# Side-chain changes in a minibinder against MacB

A phenylalanine sits on a β-strand of the target, the macrolide export ATP-binding/permease protein MacB from Clostridium, and several side chains of a 91-residue minibinder gather around it. The binder's first strand pairs with this target strand, while its third helix lies across the neighbouring surface. Nothing here has been tested at the bench: the structures and all effects on binding are computed.

Target sequence, possibly a single domain: MEDKDIQTLNSYKLAEIRNKQIGFIFQNFALFSEYTALENVEIPLYYRNNLDKGSRLKGKEIRERALKYLEKLQILEHKDKKPSQLSGGQQQRVAIARALVTEPNIILADEPTGALDQKTGTEIMNILEEITKEEKTVIIFTHDEKVARRCKRHIYIEDGRLLG

Starting binder sequence: GLSIAEELIEALREAAEEYREENPDSPNADLLEQIVEIIAEYVKDAEDVEEIKEALREALPEIQEVVEENPHGALIMIFYVDGEWVVELRQ

Predicted complex (target, then binder):
Amino acid sequence: MEDKDIQTLNSYKLAEIRNKQIGFIFQNFALFSEYTALENVEIPLYYRNNLDKGSRLKGKEIRERALKYLEKLQILEHKDKKPSQLSGGQQQRVAIARALVTEPNIILADEPTGALDQKTGTEIMNILEEITKEEKTVIIFTHDEKVARRCKRHIYIEDGRLLG
Amino acid sequence: GLSIAEELIEALREAAEEYREENPDSPNADLLEQIVEIIAEYVKDAEDVEEIKEALREALPEIQEVVEENPHGALIMIFYVDGEWVVELRQ
Repeated sequence: MEDKDIQTLNSYKLAEIRNKQIGFIFQNFALFSEYTALENVEIPLYYRNNLDKGSRLKGKEIRERALKYLEKLQILEHKDKKPSQLSGGQQQRVAIARALVTEPNIILADEPTGALDQKTGTEIMNILEEITKEEKTVIIFTHDEKVARRCKRHIYIEDGRLLG
Repeated sequence: GLSIAEELIEALREAAEEYREENPDSPNADLLEQIVEIIAEYVKDAEDVEEIKEALREALPEIQEVVEENPHGALIMIFYVDGEWVVELRQ
């Protein structure tokens, strides 16, 4: 089950992680298992250095920025842990920090709570909503009915129609 | 009836209308209306959820241009629940 299909999917997600203008958040977190939380957040900045050689950041500057975003996502104390040592919610906080580290104006979150329990999913949704207050556009796509119940429009499927 | 994409487009436009009614002079309403129409154009020929997700990804560079010109922040939540779309737009 972890064969060619999984590797192909990771290759596409790697390209999206490298996109410095758009942040991406995935259901499966898409963290590199051999790297620490800090290293995972640094990756987009190293990729940006390779694309924009006139504005290269030094390694110390990359680390300092990555630490800033780990702190912002309240996951700094786990900076040296690998994904296997993190809960799903902790992995998603690292993924959000990674998405933010290039300071994009737009973020696409594809099923951001789909692998999380209800309580943790609520925490992640609150974080994504807070991000919009920083003049960022967040587009969330999800099948998660529990998340939908948090909408101000209330989903009234049992009433026969969605309020629309 | 309506295709899955047509249903999404209808839900998006209804959400934008509701946001405008609640926020008639808001620059955020302008931004959300622009984003909704970009999404609508990209998803219009999608035949299933996976094609809609790919179309959303393809729309992002055009959405980015609008966001860069109008940096007001926006939240667009798109739910697909029991075969029906629910869209919520927030500031």

Each variant makes one or more changes to the binder and is compared with the working design, the best so far. Its changes are carried forward only if predicted binding improves.

## 1. Arg57His, Ile76Ala and Leu89Phe

Binder Arg57, on the third helix, forms salt bridges with target Glu16 and Asp110. On the binder's strands, Ile76 pairs with target Val138 and Ile140 and rests on Ile139, while Leu89 has no stable contact. With all three changed, predicted binding worsens sharply.

The binder can no longer be placed reliably. Losing both a positive charge and hydrophobic bulk may be responsible, but the effects cannot be separated.

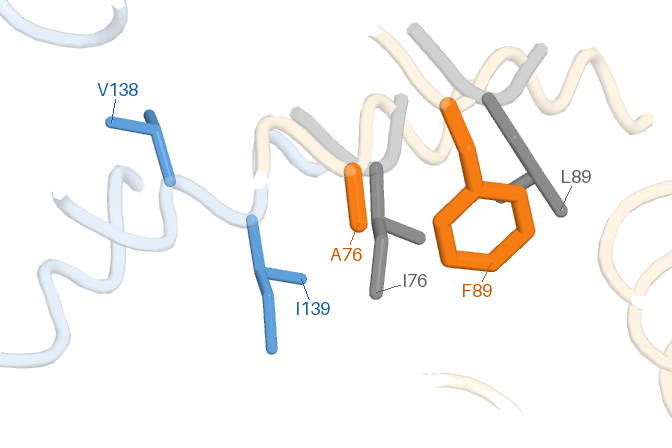
Ile76Ala and Leu89Phe are shown with target Val138 and Ile139, with old side chains in gray, new ones in orange and target residues in blue. Throughout, dashed lines are the polar contacts of just the one model drawn; the text follows the consensus of the predictions, so the two can differ.

## 2. Ile78Asn

Binder Ile78 makes backbone hydrogen bonds to target Ile140 and Thr142 and lies against Phe141. There is reason to expect that Ile78Asn makes binding much weaker.

No dependable arrangement of the complex emerges. Asparagine probably brings an unsatisfied polar group into hydrophobic surroundings, and it also favors strand geometry less than isoleucine does.

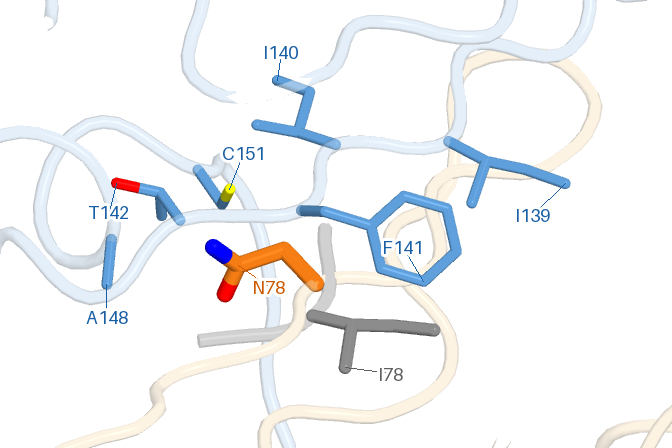
Ile78Asn is shown with target Ile140, Phe141 and Thr142.

## 3. Ala74Val

Binder Ala74 begins the first strand, hydrogen-bonding through its backbone to target Lys136 and Val138 and touching Thr137. With Ala74Val, the complex is predicted to stay about as stable as before.

Valine keeps the same partners, so there seems to be room for its extra bulk. The working design retains alanine.

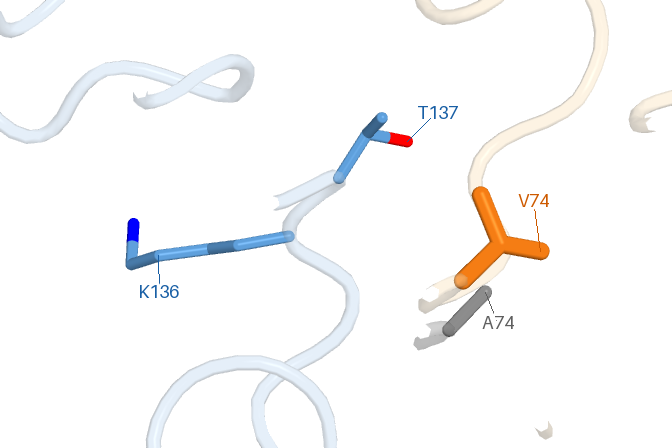
Ala74Val is shown with target Lys136 and Thr137.

## 4. Arg57Leu, Tyr80Ala and Glu88Asp

Binder Arg57 meets target Glu16 and Asp110, and binder Tyr80 pairs with target Thr142 and leans on His143. On the binder's second strand, Glu88 touches target Cys151 and hydrogen-bonds to the backbone of Lys152. Modelled binding under these changes is severely impaired.

The binder's position becomes uncertain. Removing a charge, removing a ring and shortening an acidic side chain could each contribute.

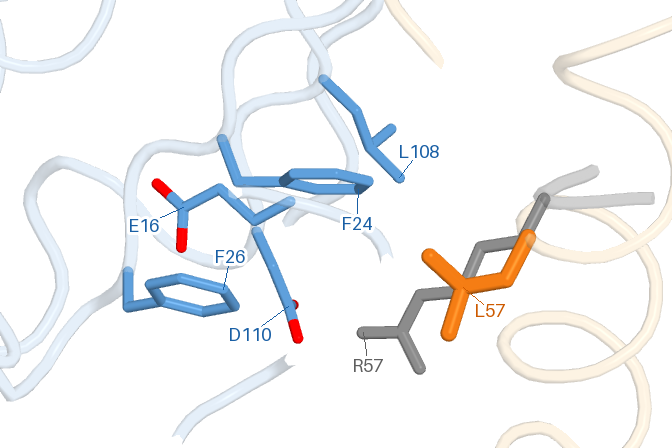
Arg57Leu is shown with target Glu16, Phe24, Leu108 and Asp110.

## 5. Ile35Thr, Leu75Thr and Glu88Phe

Binder Ile35, on the second helix, grazes target Thr137. Binder Leu75 nestles among target Glu129, Thr132, Val138 and Ile140, and binder Glu88 meets target Cys151 and Lys152. This variant is predicted to bind far less tightly than the working design.

Thr35 has no lasting contact, and Thr75 reaches only target Thr132 and Val138. Phe88 lies against target Cys151, Lys152 and Ile155 but cannot make glutamate's hydrogen bond, and binder Arg90 loses its bond to the target Arg150 backbone. Poorer packing and lost polar contacts may both matter.

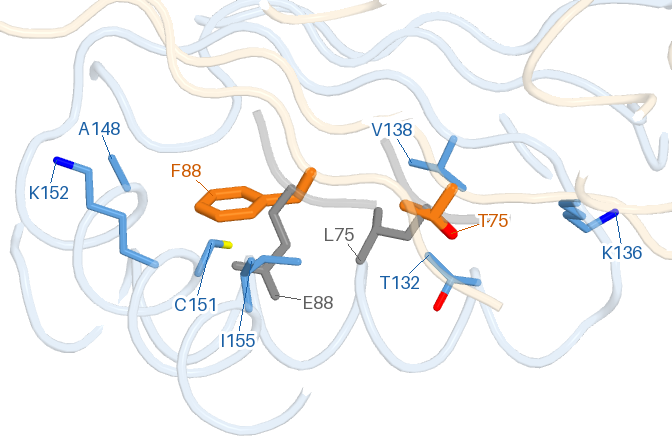
Leu75Thr and Glu88Phe are shown with target Thr132, Val138, Cys151, Lys152 and Ile155.

## 6. Met77Phe

Binder Met77, midway along the first strand, rests on target Ile140. The predicted consequence of Met77Phe is that binding worsens greatly.

Yet the ring touches target Met125, Val147 and Cys151 as well as Ile140, and binder Asp82 is no longer close to the like-charged target Glu145. These contacts do not explain the loss. Possibly a rigid ring crowds a space to which flexible methionine adapts.

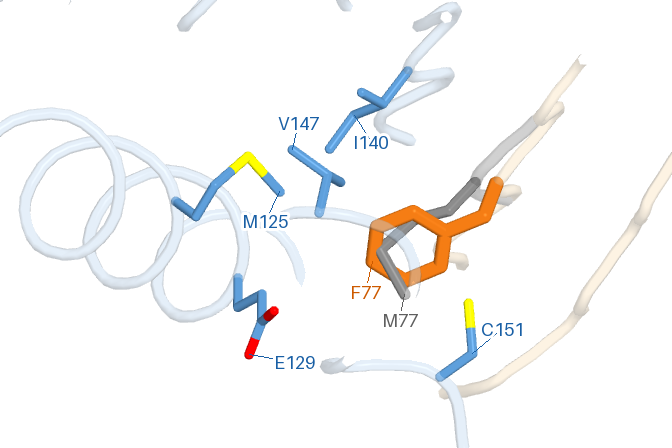
Met77Phe is shown with target Met125, Ile140, Val147 and Cys151.

## 7. Glu14His, Pro71Arg and Glu84Phe

Binder Glu14, on the first helix, and Glu84, on the second strand, have no consistent target partners, while the binder's loop residue Pro71 brushes target Glu135. These changes are expected to make binding weaker.

His14 reaches target Ile155, Arg71 still only brushes Glu135, and Phe84 meets target Tyr156, Glu158 and Leu163. Binder Tyr80 loses its contact with target His143. The added peripheral packing brings no net benefit, and the cause of the decline is unclear.

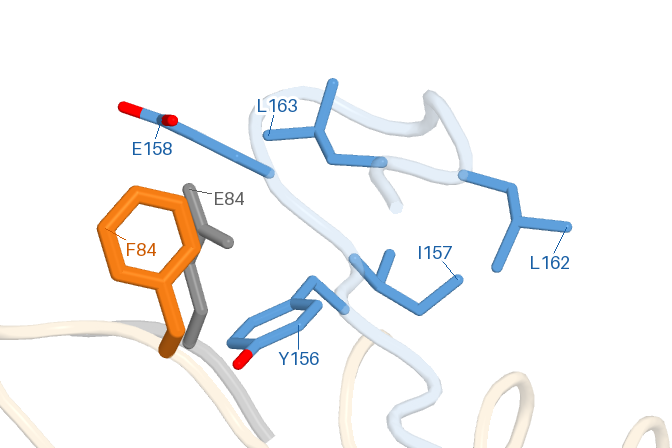
Glu84Phe is shown with target Tyr156, Glu158 and Leu163.

## 8. Tyr80Asp

Binder Tyr80 continues the strand pairing at target Thr142, with its side chain against His143. Owing to Tyr80Asp, the modelled complex weakens drastically.

No reliable binding position remains. Like alanine in variant 4, aspartate removes a large side chain well suited to a strand, which may loosen the pairing. Its charge may also be unwelcome near target Asp144 and Glu145.

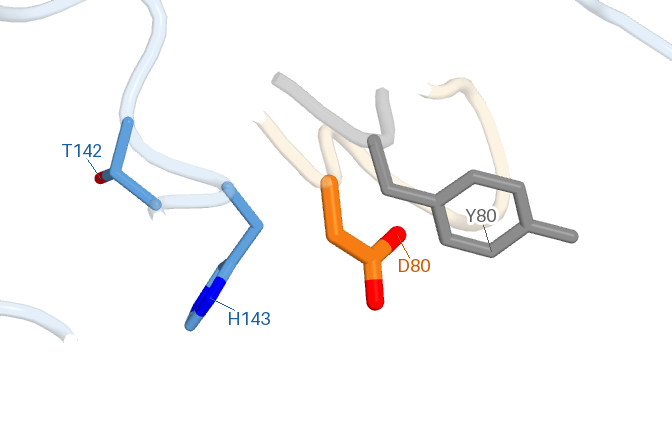
Tyr80Asp is shown with target Thr142 and His143.

## 9. Arg57Tyr, Leu75Glu and Glu88Asp

Binder Arg57 bridges to target Glu16 and Asp110, binder Leu75 covers target Val138, Ile140 and nearby helix residues, and binder Glu88 bonds to the target Lys152 backbone. Predicted binding under these changes is heavily impaired.

Tyr57 meets target Tyr12, Phe24 and Leu108 and hydrogen-bonds to Asp110, but forms no salt bridge. Glu75 keeps only target Thr132, while Asp88 touches target Cys151 and Ile155 without the backbone bond. As in variant 5, a polar residue at binder position 75 covers less of the hydrophobic patch, which is one plausible cost.

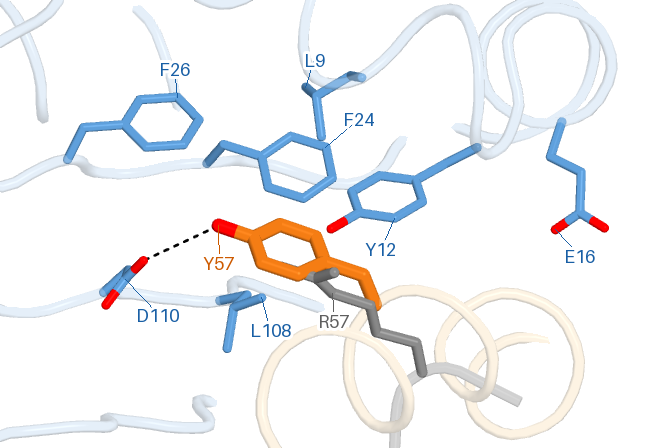
Arg57Tyr is shown with target Tyr12, Glu16, Phe24, Leu108 and Asp110.

## 10. Glu84Tyr

Binder Glu84 has no regular contact with the target. The Glu84Tyr variant is predicted to bind less tightly than the working design.

Tyrosine finds no lasting partner either, so direct contacts offer no explanation. Glutamate may help indirectly, through the binder's own structure or overall charge.

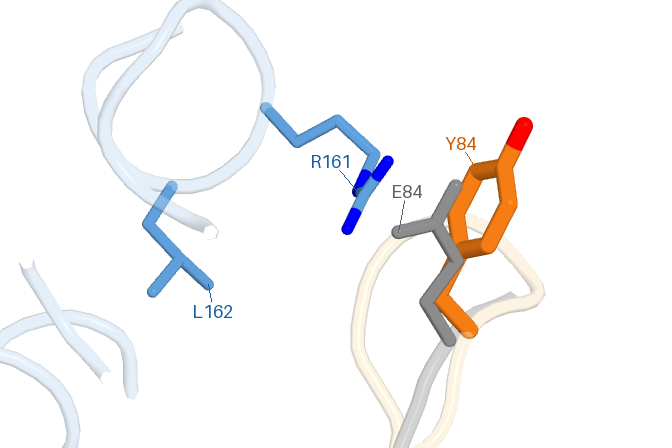
Glu84Tyr is shown with target Arg161 and Leu162.

## 11. Asn28Tyr, Gly73Asn and Phe79Ile

Binder Asn28, on the second helix, has no firm target contact, and the binder's loop residue Gly73 skims target Thr132, Glu135, Lys136 and Thr137. Binder Phe79 sits against target Thr142, Val147, Ala148 and Cys151. With these changes, predicted binding improves, and the variant becomes the working design.

Tyr28 still lacks a target partner, but Asn73 rests on target Thr132 and Lys133 and hydrogen-bonds to the Glu135 backbone. Ile79 keeps the old partners except Cys151, and binder Leu56 now reaches target Phe141. An anchored loop and a compact, β-branched strand residue could both help, though neither is tested alone.

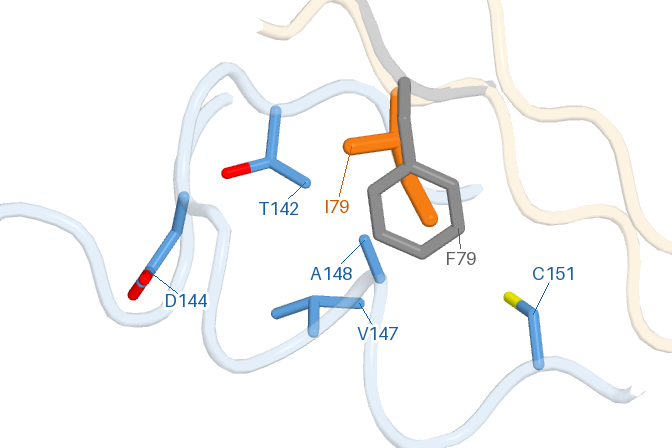
Phe79Ile is shown with target Thr142, Val147, Ala148 and Cys151.

## 12. Leu60Tyr, Glu84Ala and Glu88Gln

Binder Leu60, on the third helix, fits against target Ile22, Phe24 and Leu108. Binder Glu84 has no settled partner, and Glu88 meets target Cys151 and the Lys152 backbone. There is reason to expect that these changes make binding far weaker.

Tyr60 loses target Ile22, Ala84 remains unengaged, and Gln88 keeps only target Cys151. Binder Val81 gains target His143, but binder Arg90 loses its bond to target Arg150. Tyrosine may be too bulky or polar for this aliphatic position, although the other changes could be as costly.

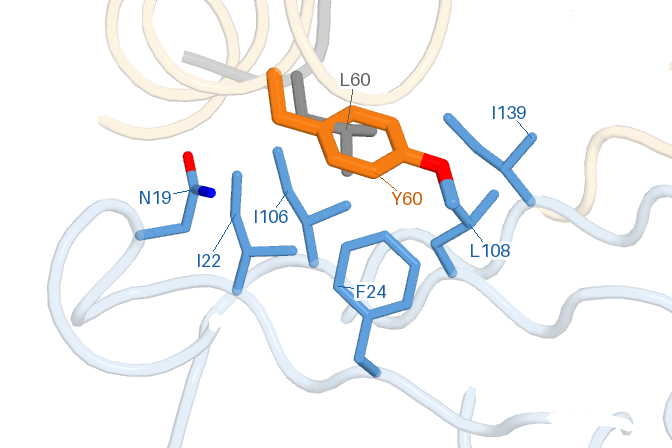
Leu60Tyr is shown with target Ile22, Phe24 and Leu108.

## 13. Lys53Ser, Leu60Ile and Val86Gln

Binder Lys53 forms a salt bridge with target Asp110 and lies along Phe141. Binder Leu60 covers target Ile22, Phe24 and Leu108, and binder Val86 touches target Cys151. With these changes, the modelled complex holds about as well as before, so they are not adopted.

Ser53 hydrogen-bonds to target Asp110 and still touches Phe141, Ile60 adds target Ile106, and Gln86 makes only glancing contacts. Binder Ile52, Arg57 and Gln64 gain packing, while binder Glu22 and Glu88 lose their polar links to target Lys152 and binder Tyr80 leaves target His143. Gains and losses appear to balance.

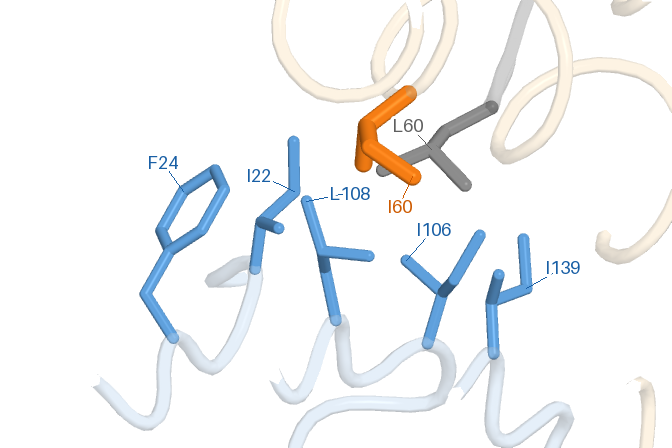
Leu60Ile is shown with target Ile22, Phe24, Ile106 and Leu108.

## 14. Glu18Lys, Ile78Ala and Ile79Ala

Binder Glu18, on the first helix, forms a salt bridge with target Arg153. Binder Ile78 pairs with the target strand beside Phe141, and Ile79 meets target Thr142, Val147 and Ala148. Predicted binding under these changes is impaired.

Lys18 disengages, as might be expected of a positive charge facing arginine. Ala78 keeps the backbone bonds and target Phe141, but Ala79 reaches only target Ala148. Binder Ile52 gains target Phe141, while binder Glu22, Glu88 and Arg90 lose polar links to target Lys152 or Arg150. The pairing survives, so thinner packing and lost polar contacts are the likelier costs.

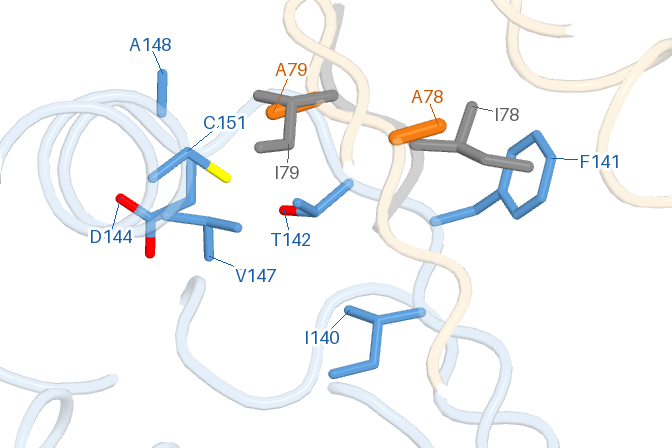
Ile78Ala and Ile79Ala are shown with target Phe141, Thr142, Val147 and Ala148.

## 15. Ala74Val

Binder Ala74, now following Asn73, still pairs with target Lys136 and Val138 and touches Thr137. This variant is predicted to bind more tightly than the working design, and replaces it.

Valine's partners are the same as alanine's, so contacts do not explain the gain. Since the same change makes little difference in variant 3, its benefit may depend on the changes from variant 11. Valine's preference for strands might count for more once the preceding loop is anchored.

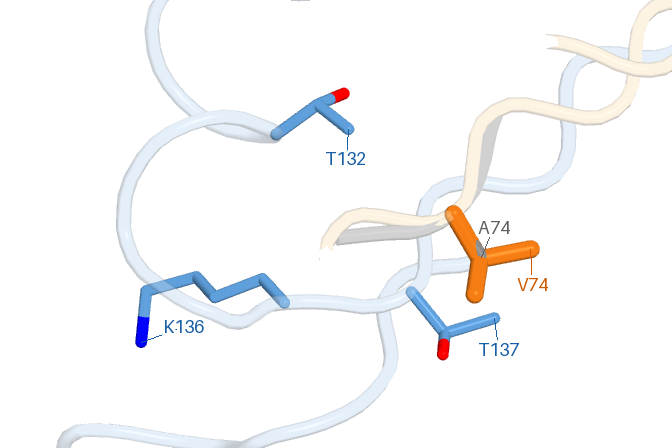
Ala74Val is shown with target Thr132, Lys136 and Thr137.

## 16. Leu60Ile, Ile78Met and Glu88Asp

Binder Leu60 rests on target Ile22, Phe24 and Leu108, binder Ile78 pairs with the target strand beside Phe141, and binder Glu88 meets target Cys151 and Lys152. When all three are changed, predicted binding worsens markedly.

The complex has no trustworthy arrangement. Because Leu60Ile is tolerated in variant 13, suspicion falls more on the longer, unbranched Met78 and the shortened Asp88, without distinguishing between them.

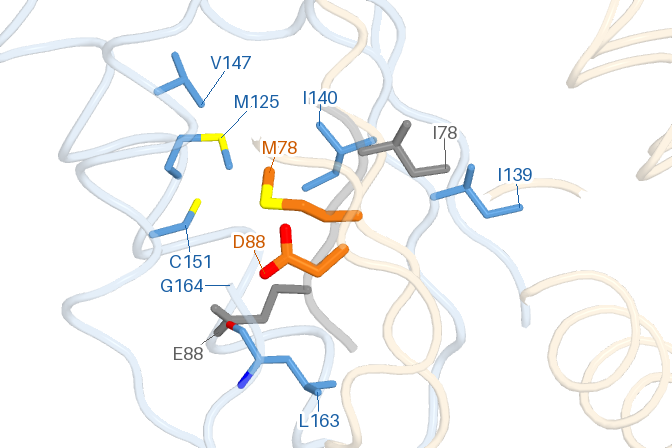
Ile78Met and Glu88Asp are shown with target Ile139, Ile140, Val147 and Cys151.

## 17. Gln64Asn, Glu68Asp and Ile76Val

On the binder's third helix, Gln64 touches target Gln21 and bonds to its backbone, while Glu68 grazes target Asn105. Binder Ile76 pairs with target Val138 and Ile140 and rests on Ile139. These changes are expected to make binding neither appreciably stronger nor weaker, and they are not kept.

Asn64 shifts to target Ile106, Asp68 hydrogen-bonds to target Asn105, and Val76 keeps isoleucine's partners. Binder His72 engages target Glu135 and Lys136, while binder Leu75 loses target Glu129 and binder Arg90 loses target Arg150. The shorter side chains seem to trade contacts while leaving the strand pairing intact.

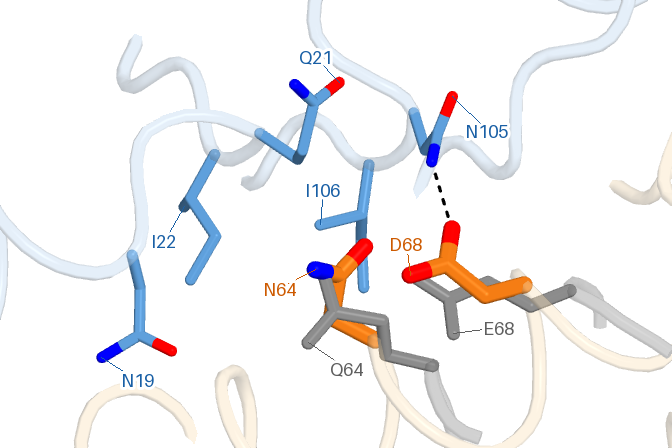
Gln64Asn and Glu68Asp are shown with target Gln21, Asn105 and Ile106.

## What the predictions favor against MacB

The best design overall is variant 15, which carries Asn28Tyr, Gly73Asn, Ala74Val and Phe79Ile. Its interface is modelled with confidence, and its predicted binding is far better than that of the starting design.

Final binder sequence: GLSIAEELIEALREAAEEYREENPDSPYADLLEQIVEIIAEYVKDAEDVEEIKEALREALPEIQEVVEENPHNVLIMIIYVDGEWVVELRQ

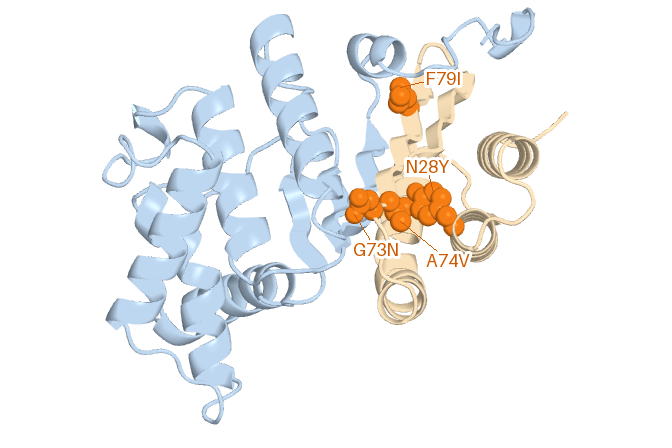
The whole final complex is shown with the target in pale blue, the binder in pale orange and the side chains that differ from the start as orange spheres.

The predictions favor an interface built on binder residues 74 to 80, paired with target residues 136 to 142. This binder strand suits hydrophobic side chains of the right shape: valine at 74, leucine at 75, isoleucine or valine at 76, methionine at 77, isoleucine at 78 and 79, and tyrosine at 80. Asparagine at binder position 73 ties the preceding loop to the target backbone.

On the binder's third helix, the models favor an aliphatic residue at 60 against target Ile22, Phe24 and Leu108, arginine at 57 facing target Asp110, and a hydrogen-bond donor at 53. Binder Val49, Lys53, Ile78 and Trp85 surround target Phe141. At the margins, binder Glu14 and Glu18 complement target Arg153, and binder Arg90 complements target Glu129. Arg57, Leu75 and Glu88 of the binder appear worth keeping, since every variant replacing them fares much worse, although none is changed alone.

The clearest predicted liabilities in the binder are asparagine at 78, aspartate at 80, phenylalanine at 77 and, less severely, tyrosine at 84. Extra contacts from bulky rings are no guarantee of a gain, and the predictions favor a well-fitted strand over a larger footprint.